Engineer: The target is an HTH crp-type domain-containing protein: MYESGDTLRHVYFPTDAIVSLLCVMGSGATAEISVVGNEGMIGVAVFMGGESTPSSAIVQSAGHAYRLPRRRLKDEFNRHGDMLLLMLRYTQALITQMAQTAVCNRHHSIDQQLCRWLLLYLDRLPGNDLSVTQEIIANMLGVRRESVNEAAGKLQRQGVIEYSRGHVKVIDRAQLEQLSCECYAVVKNETERLLPYLPAHQHP

The starting design is a 77-residue minibinder: ETYAEFLAKAETMQERVLLILLESDSGGGDEEEISKLLELFRKNKNKPINLNGDDDDDDGFEKVSKEELREELRREQ

Predicted starting complex, target first:
Amino acid sequence: MYESGDTLRHVYFPTDAIVSLLCVMGSGATAEISVVGNEGMIGVAVFMGGESTPSSAIVQSAGHAYRLPRRRLKDEFNRHGDMLLLMLRYTQALITQMAQTAVCNRHHSIDQQLCRWLLLYLDRLPGNDLSVTQEIIANMLGVRRESVNEAAGKLQRQGVIEYSRGHVKVIDRAQLEQLSCECYAVVKNETERLLPYLPAHQHP
Amino acid sequence: ETYAEFLAKAETMQERVLLILLESDSGGGDEEEISKLLELFRKNKNKPINLNGDDDDDDGFEKVSKEELREELRREQ
Repeated sequence: MYESGDTLRHVYFPTDAIVSLLCVMGSGATAEISVVGNEGMIGVAVFMGGESTPSSAIVQSAGHAYRLPRRRLKDEFNRHGDMLLLMLRYTQALITQMAQTAVCNRHHSIDQQLCRWLLLYLDRLPGNDLSVTQEIIANMLGVRRESVNEAAGKLQRQGVIEYSRGHVKVIDRAQLEQLSCECYAVVKNETERLLPYLPAHQHP
Repeated sequence: ETYAEFLAKAETMQERVLLILLESDSGGGDEEEISKLLELFRKNKNKPINLNGDDDDDDGFEKVSKEELREELRREQ
């Protein structure tokens, strides 16, 4: 039996994997609250004081990562140096992503949400191809599959994407960005502002 | 040169964490060893330096395979 509230024994740093952070409701409904690639890490709860989180992490795009024992991360964090600053800067960027996801899911059209979702994943992939079903996208956005099918159909008719079973190819990224809501840019700009970390003597 | 310059140039979180741990393990003052490790790192981005010590604890910074990552995250939830 796996106990509720158990903490991760390791933290993880994706290299080419993409990990989805999501919440699953008692009804089975899901929503992705953030996406993590090589800019970030899995396991921020380790240094945030709560040691665990109710959200789940799943591998959305297969790939590699590095792992570090939680104690080693906490020890370095508690030296109050570069690790502390780097982790806190990433955490601020992650909070921004989660906040924008909540706003976007509540206030923006599914068309805009799909564009934002695709762009966030493209930023973490080496090309323009996503191996994903409409059912998976619907679960990540917390909407009905039929709504994703309609939104994807619009993008395909505009020549922005090519969609086939289990595969999305982005043809016109510039147009995808134009069709997205402001949430993509907010997340991207904040992540770029907070990361990479710059050492203190470059910021007197 | 320096550790600070390499940290500022790192492109991924994994790289930044590695650099911080290497600097910490060197006692913070052996820039030549850090420079050597950084050169090896740049030449072999997918072959990280093993940080496992000689003690009884496993303090390693280890690559996780595609299959292993999926299983570890599944198990921890």

Where do they meet?

Analyst: The binder's second helix lies against a hydrophobic patch around target Phe13, Met83 and Leu86. A short binder strand pairs with target Ala65 and Arg67, and the fourth helix covers target Tyr12, Val19 and Val59. These structures, like every gain, loss or tie we discuss, are computed rather than measured.

Engineer: If we swap in V17A, does the binder hold on any differently?

Analyst: Yes, it is predicted to lose some hold. Val17, in the binder's second helix, rests against target Phe13 and Met83. Alanine reaches only Phe13, the pose shifts, and binder Ile20 loses target Leu86. The smaller side chain probably underfills this patch.

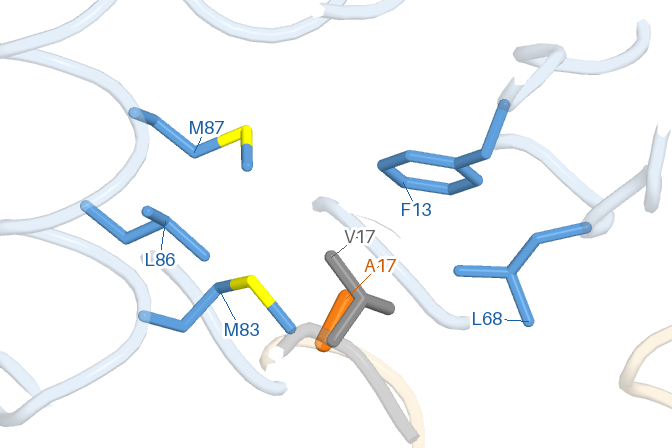
V17A near target Phe13 and Met83, with the old side chain gray, the new one orange and target residues blue. Only one of the repeated predictions is pictured each time, with dashes for its possible hydrogen bonds; the text goes by what most predictions agree on, which may be fewer bonds.

Engineer: Would you expect I20V to help the binder engage?

Analyst: No, it is expected to hinder engagement. On the same helix, binder Ile20 meets target Glu76, Asp82, Met83 and Leu86. Valine, one carbon smaller, loses Leu86. New contacts appear at binder Tyr3 and Leu7, but apparently don't compensate.

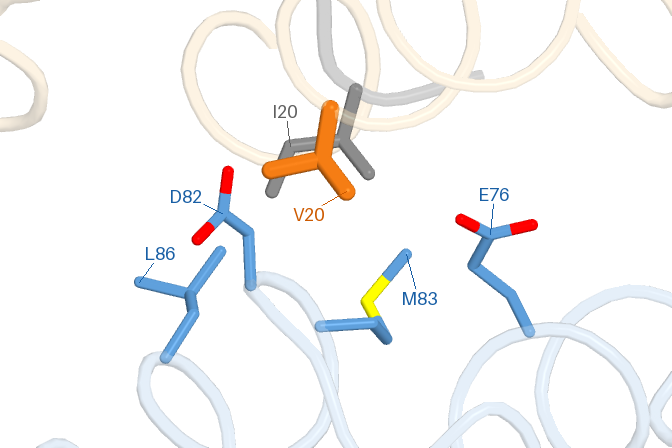
I20V among target Glu76, Asp82, Met83 and Leu86.

Engineer: What's the verdict on E62M?

Analyst: Neutral, with predicted binding about the same. Glu62, on the binder's strand, makes both a backbone hydrogen bond and a salt bridge with target Arg67. Methionine keeps only the backbone bond, which suggests the salt bridge is dispensable.

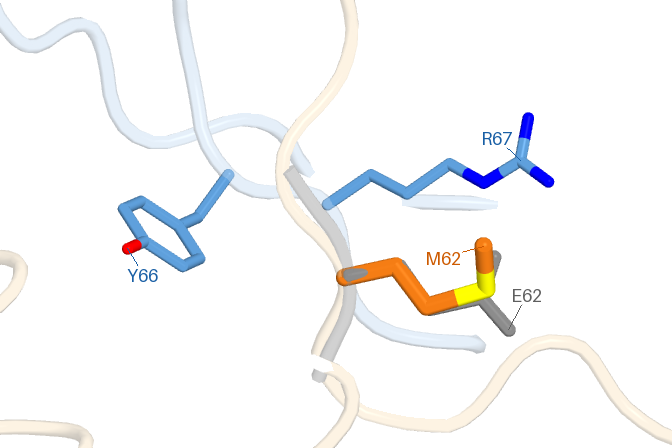
E62M beside target Tyr66 and Arg67.

Engineer: After V17M with K63R, does it bind more or less avidly?

Analyst: Less avidly, by the prediction. Binder Met17 still meets target Phe13 and Met83, but binder Ile20 loses target Leu86. On the strand, Lys63 lies against target His64 and Tyr66, whereas arginine finds no lasting partner. Either swap could be responsible.

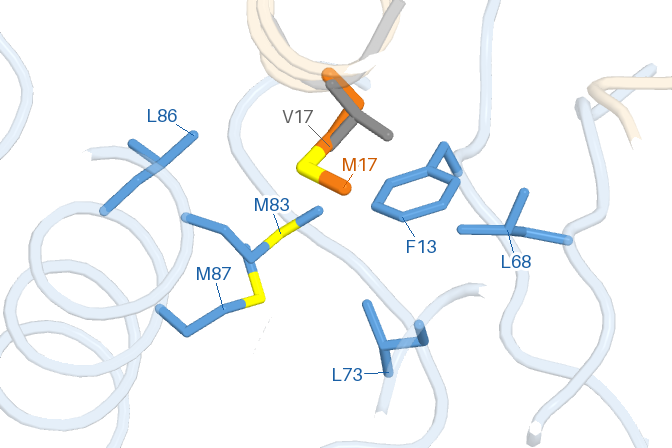
V17M near target Phe13, Met83 and Leu86.

Engineer: Suppose someone swaps in G60E and V64E. Is that an upgrade?

Analyst: No, a large predicted downgrade. Binder Gly60, in a loop, only grazes the target, but Val64 bonds to the backbone of target Ala65 and nestles against Ala65 and Arg67. Neither glutamate keeps a contact, and the pose moves. Charge may be costly at 64, or the loop may need glycine's flexibility.

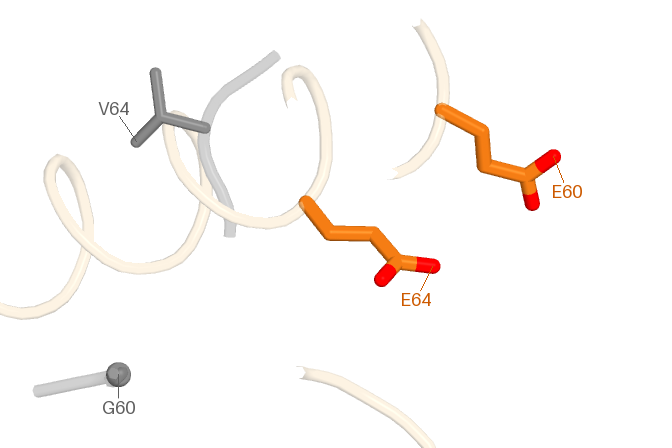
G60E and V64E, with the old binder overlaid on the new pose.

Engineer: What does Q77Y do to affinity?

Analyst: Nothing meaningful; computed affinity holds steady. The binder's terminal Gln77 has no stable partner. Tyrosine reaches target Leu8, Tyr12, Ile42, Gly43 and Ala57, and hydrogen-bonds to the backbone of His10. The contacts don't explain why this brings no gain.

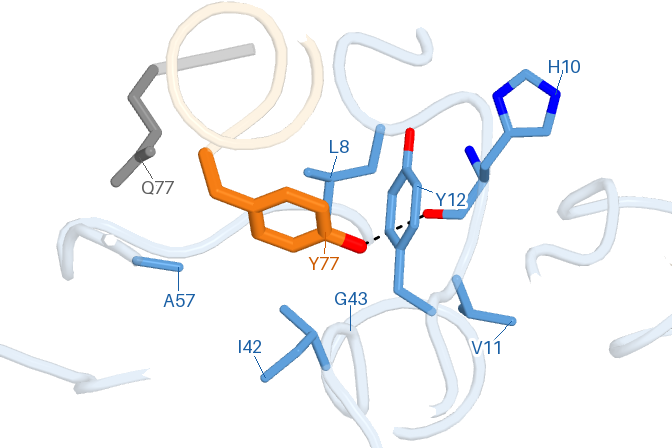
Q77Y among target Leu8, His10, Tyr12, Ile42 and Ala57.

Engineer: With K45R, does the binder hold on any differently?

Analyst: Yes, its modelled hold weakens. Neither lysine nor arginine at this binder loop position stays in touch with the target, so the contacts leave the loss unexplained.

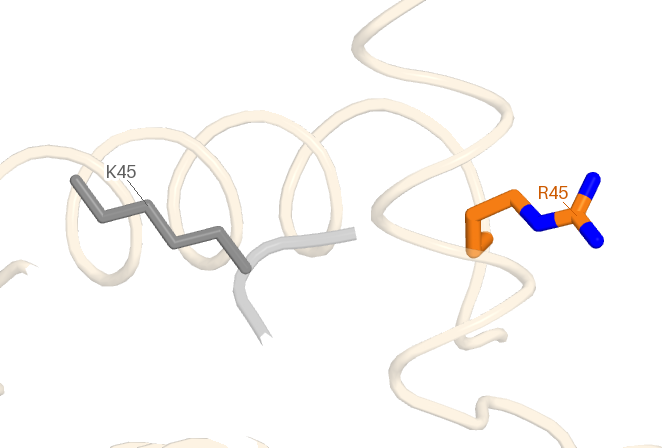
K45R, with the old binder overlaid on the new pose.

Engineer: Would you expect L21P with L69A to help?

Analyst: No, the pair is predicted to hinder engagement severely. Binder Leu21, in the second helix, meets target Leu68, Arg72, Glu76 and Met83. Binder Leu69, in the fourth, covers target Tyr12, Val59 and Ala65. The variant can't be placed reliably, so its contacts are unknown. Proline may disrupt the helix, and alanine removes hydrophobic bulk. The starting sequence remains the best design so far.

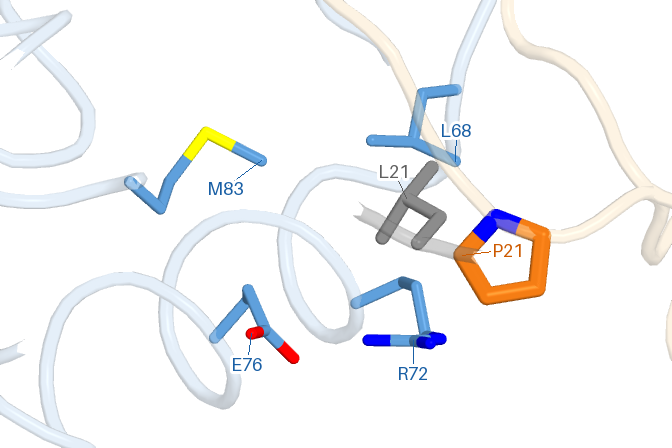
L21P laid onto the earlier pose, near target Leu68, Arg72, Glu76 and Met83.

Engineer: What's the verdict on K66P?

Analyst: Favourable: predicted binding improves. Both side chains sit against target Gly63 and His64, while packing against target Arg67 passes from binder Phe61 to Glu62. That explains little. Position 66 is near the start of the fourth helix, where proline's rigidity may steady the backbone. This becomes the best design so far, and the next step builds on it.

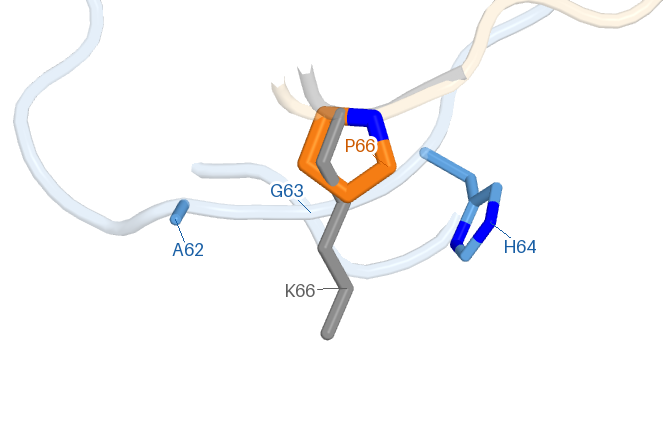
K66P beside target Ala62, Gly63 and His64.

Engineer: After Q14F and R75G, is binding more or less avid?

Analyst: Apparently neither; modelled binding looks unchanged. In the binder's second helix, Phe14 meets target Phe13 and Tyr66, just as glutamine does. In the fourth, Arg75 has no regular partner, and glycine only brushes target Met1 and Tyr2.

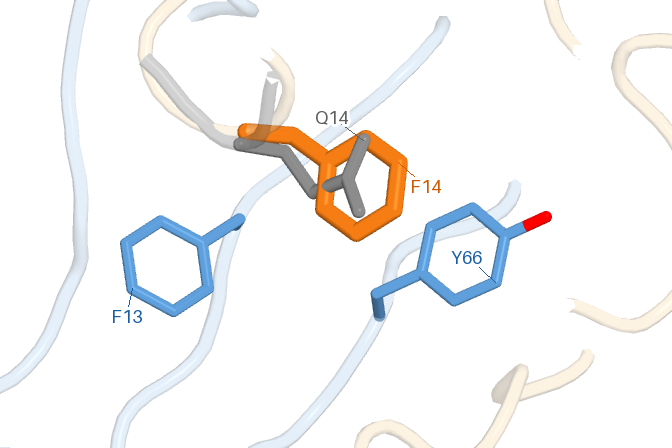
Q14F beside target Phe13 and Tyr66.

Engineer: Would A4W be an upgrade?

Analyst: No, the prediction is more of a wash. Ala4, in the binder's first helix, skims target Pro199, and tryptophan settles against it. That target residue lies in a loop near the chain's end, where extra packing may be worth little.

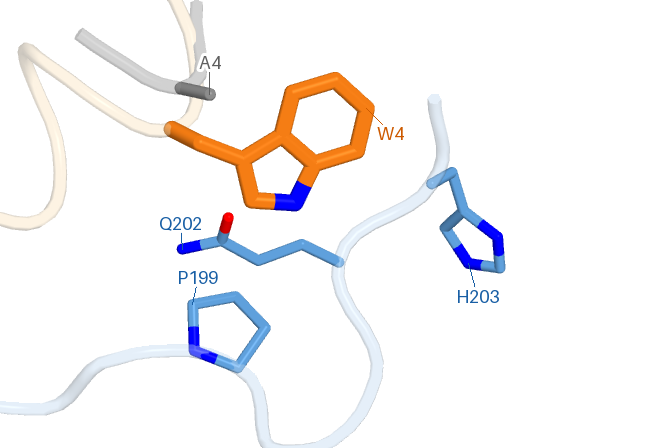
A4W near target Pro199, Gln202 and His203.

Engineer: What does Q77R do to affinity?

Analyst: Predicted affinity stays level. Binder Gln77 now grazes target Glu3, while arginine leans on target Ser56 and forms no salt bridge. As with tyrosine, a new contact at this end seems to count for little.

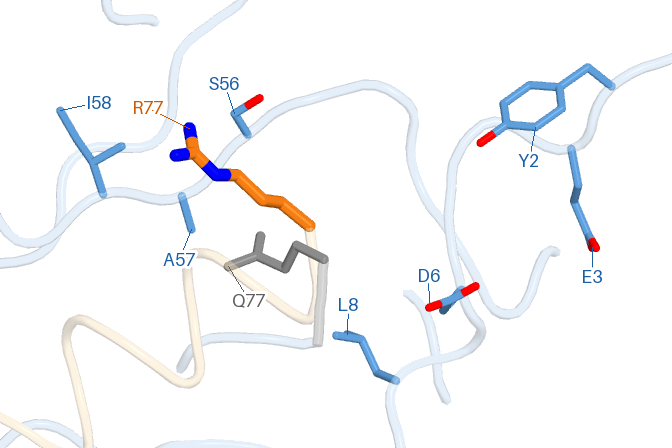
Q77R near target Glu3, Ser56 and Ala57.

Engineer: If we swap in L69F and E76Q, does the hold change?

Analyst: Not really; it is computed to be much as before. Binder Phe69 keeps leucine's contacts with target Tyr12, Val59 and Ala65, and adds Ala17 and Val19. Further along that helix, binder position 76 touches only lightly with either residue. The hydrophobic surface seems to accept a ring, but the pair brings no benefit.

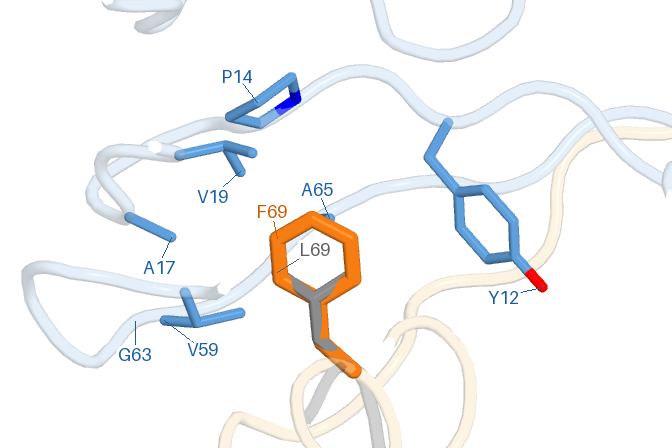
L69F among target Tyr12, Ala17, Val19, Val59 and Ala65.

Engineer: Would you expect A4S with E76D to help?

Analyst: No, predicted engagement seems unaffected. Binder Ser4 gives up alanine's faint contact with target Pro199. Binder Glu76 skims the target between Asp6 and Tyr12, and aspartate skims Tyr2, Glu3 and Tyr12. Such marginal contacts probably contribute little.

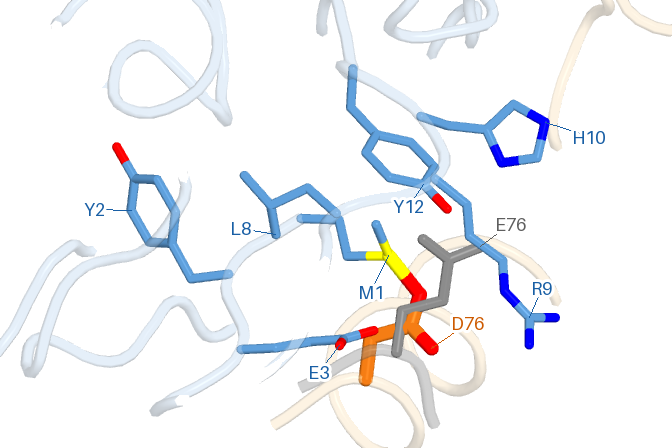
E76D near target Tyr2, Glu3, Leu8 and Tyr12.

Engineer: What's the verdict on F61A with L73V?

Analyst: Unfavourable, with far weaker predicted binding. Phe61, in a binder loop, fits against target Phe13, Tyr66 and Leu68, a surface alanine hardly reaches. Leu73, in the fourth helix, covers target Tyr12 and Val19, whereas valine contacts target Met1 instead. Both positions lose their hydrophobic seats, so neither can take the blame alone.

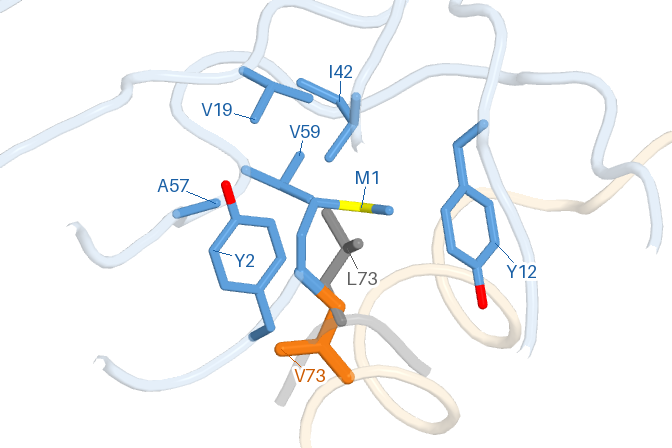
L73V near target Met1, Tyr12 and Val19.

Engineer: After R74K, does it bind more or less avidly?

Analyst: Neither, as modelled. Arg74, in the binder's fourth helix, just brushes target Met1. Lysine drops that contact and keeps the positive charge, so little changes at the interface.

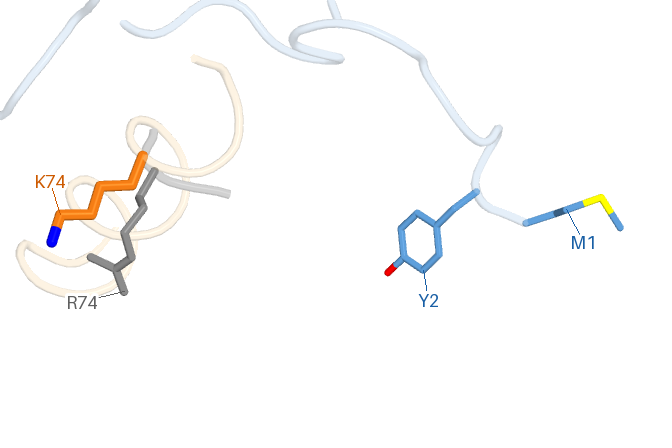
R74K near target Met1 and Tyr2.

Engineer: Suppose Y3R and L73P go in together. An upgrade?

Analyst: No, a predicted downgrade. In the binder's first helix, Tyr3's hydrogen bond to target Asp82 becomes a salt bridge. Binder Pro73 leaves target Tyr12 and Val19 for Met1 and Tyr2, and may distort its helix. Both steps that replace Leu73 fare worse, which hints at its importance, though neither isolates it.

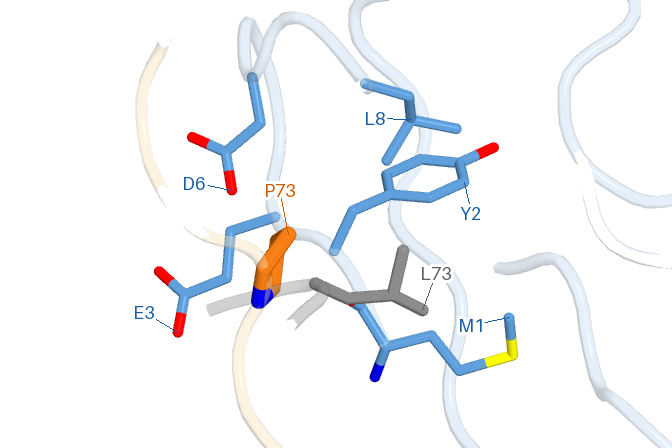
L73P near target Met1 and Tyr2, with the old binder overlaid on the new pose.

Engineer: What do V64I and E72D do to affinity?

Analyst: They raise the computed affinity, and both are kept. On the binder's strand, Ile64 retains valine's contacts with target Ala65 and Arg67 and also reaches Tyr12. In the fourth helix, the shorter Asp72 preserves glutamate's packing and hydrogen bond with target Tyr12 and its salt bridge with Arg67. A snugger fit around Tyr12 is plausible, but the credit belongs to the pair.

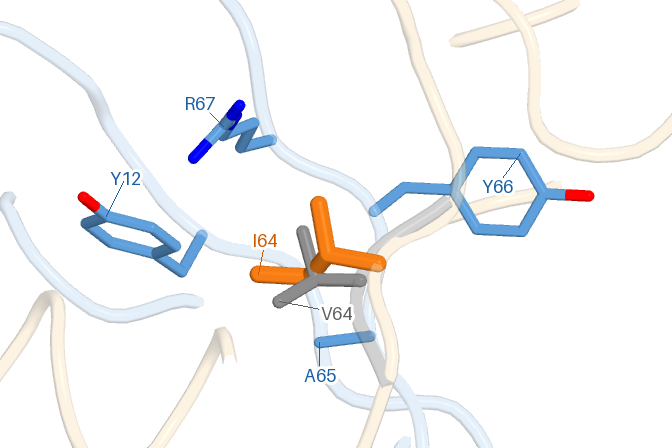
V64I among target Tyr12, Ala65, Tyr66 and Arg67.

Engineer: Which design comes out best overall?

Analyst: The one carrying V64I, K66P and E72D. It has a well-defined modelled interface and is predicted to bind far better than the start: ETYAEFLAKAETMQERVLLILLESDSGGGDEEEISKLLELFRKNKNKPINLNGDDDDDDGFEKISPEELREDLRREQ

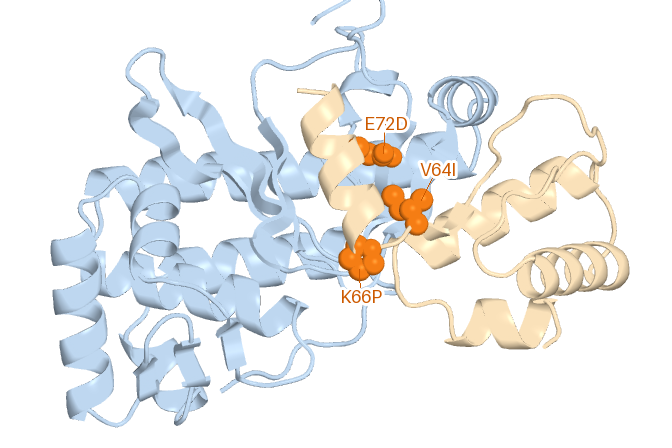
The final complex, with the target pale blue, the binder pale orange and the side chains from V64I, K66P and E72D as orange spheres.

Engineer: So what does this target want from a binder?

Analyst: The predictions favor covering two hydrophobic patches, with a paired strand between them. Around target Phe13, Leu68, Met83 and Leu86, that means binder Met13, Val17, Ile20, Leu21 and the aromatic Phe61. The evidence is clearest at 17 and 20, where trimming either alone hurts. At the rim, binder Ser24 and Asp25 supply polar partners for target Glu76, Arg79 and Arg72, though no swap tests them.

Around target Tyr12, Val19 and Ala65, the predictions favor a branched hydrophobic residue at binder position 64, leucine or possibly phenylalanine at 69, and leucine at 73. Ile64 does best together with Asp72, an acid that links target Tyr12 and Arg67. The strand should keep its backbone bonds at 62 and 64, followed by proline at 66.

They argue against shrinking the central hydrophobic side chains and, less certainly because those swaps come in pairs, against charge at 64 or proline at 21 and 73. Extra contacts from binder positions 4 and 77 bring no predicted gain, so fit within the two patches appears to matter more than reach beyond them.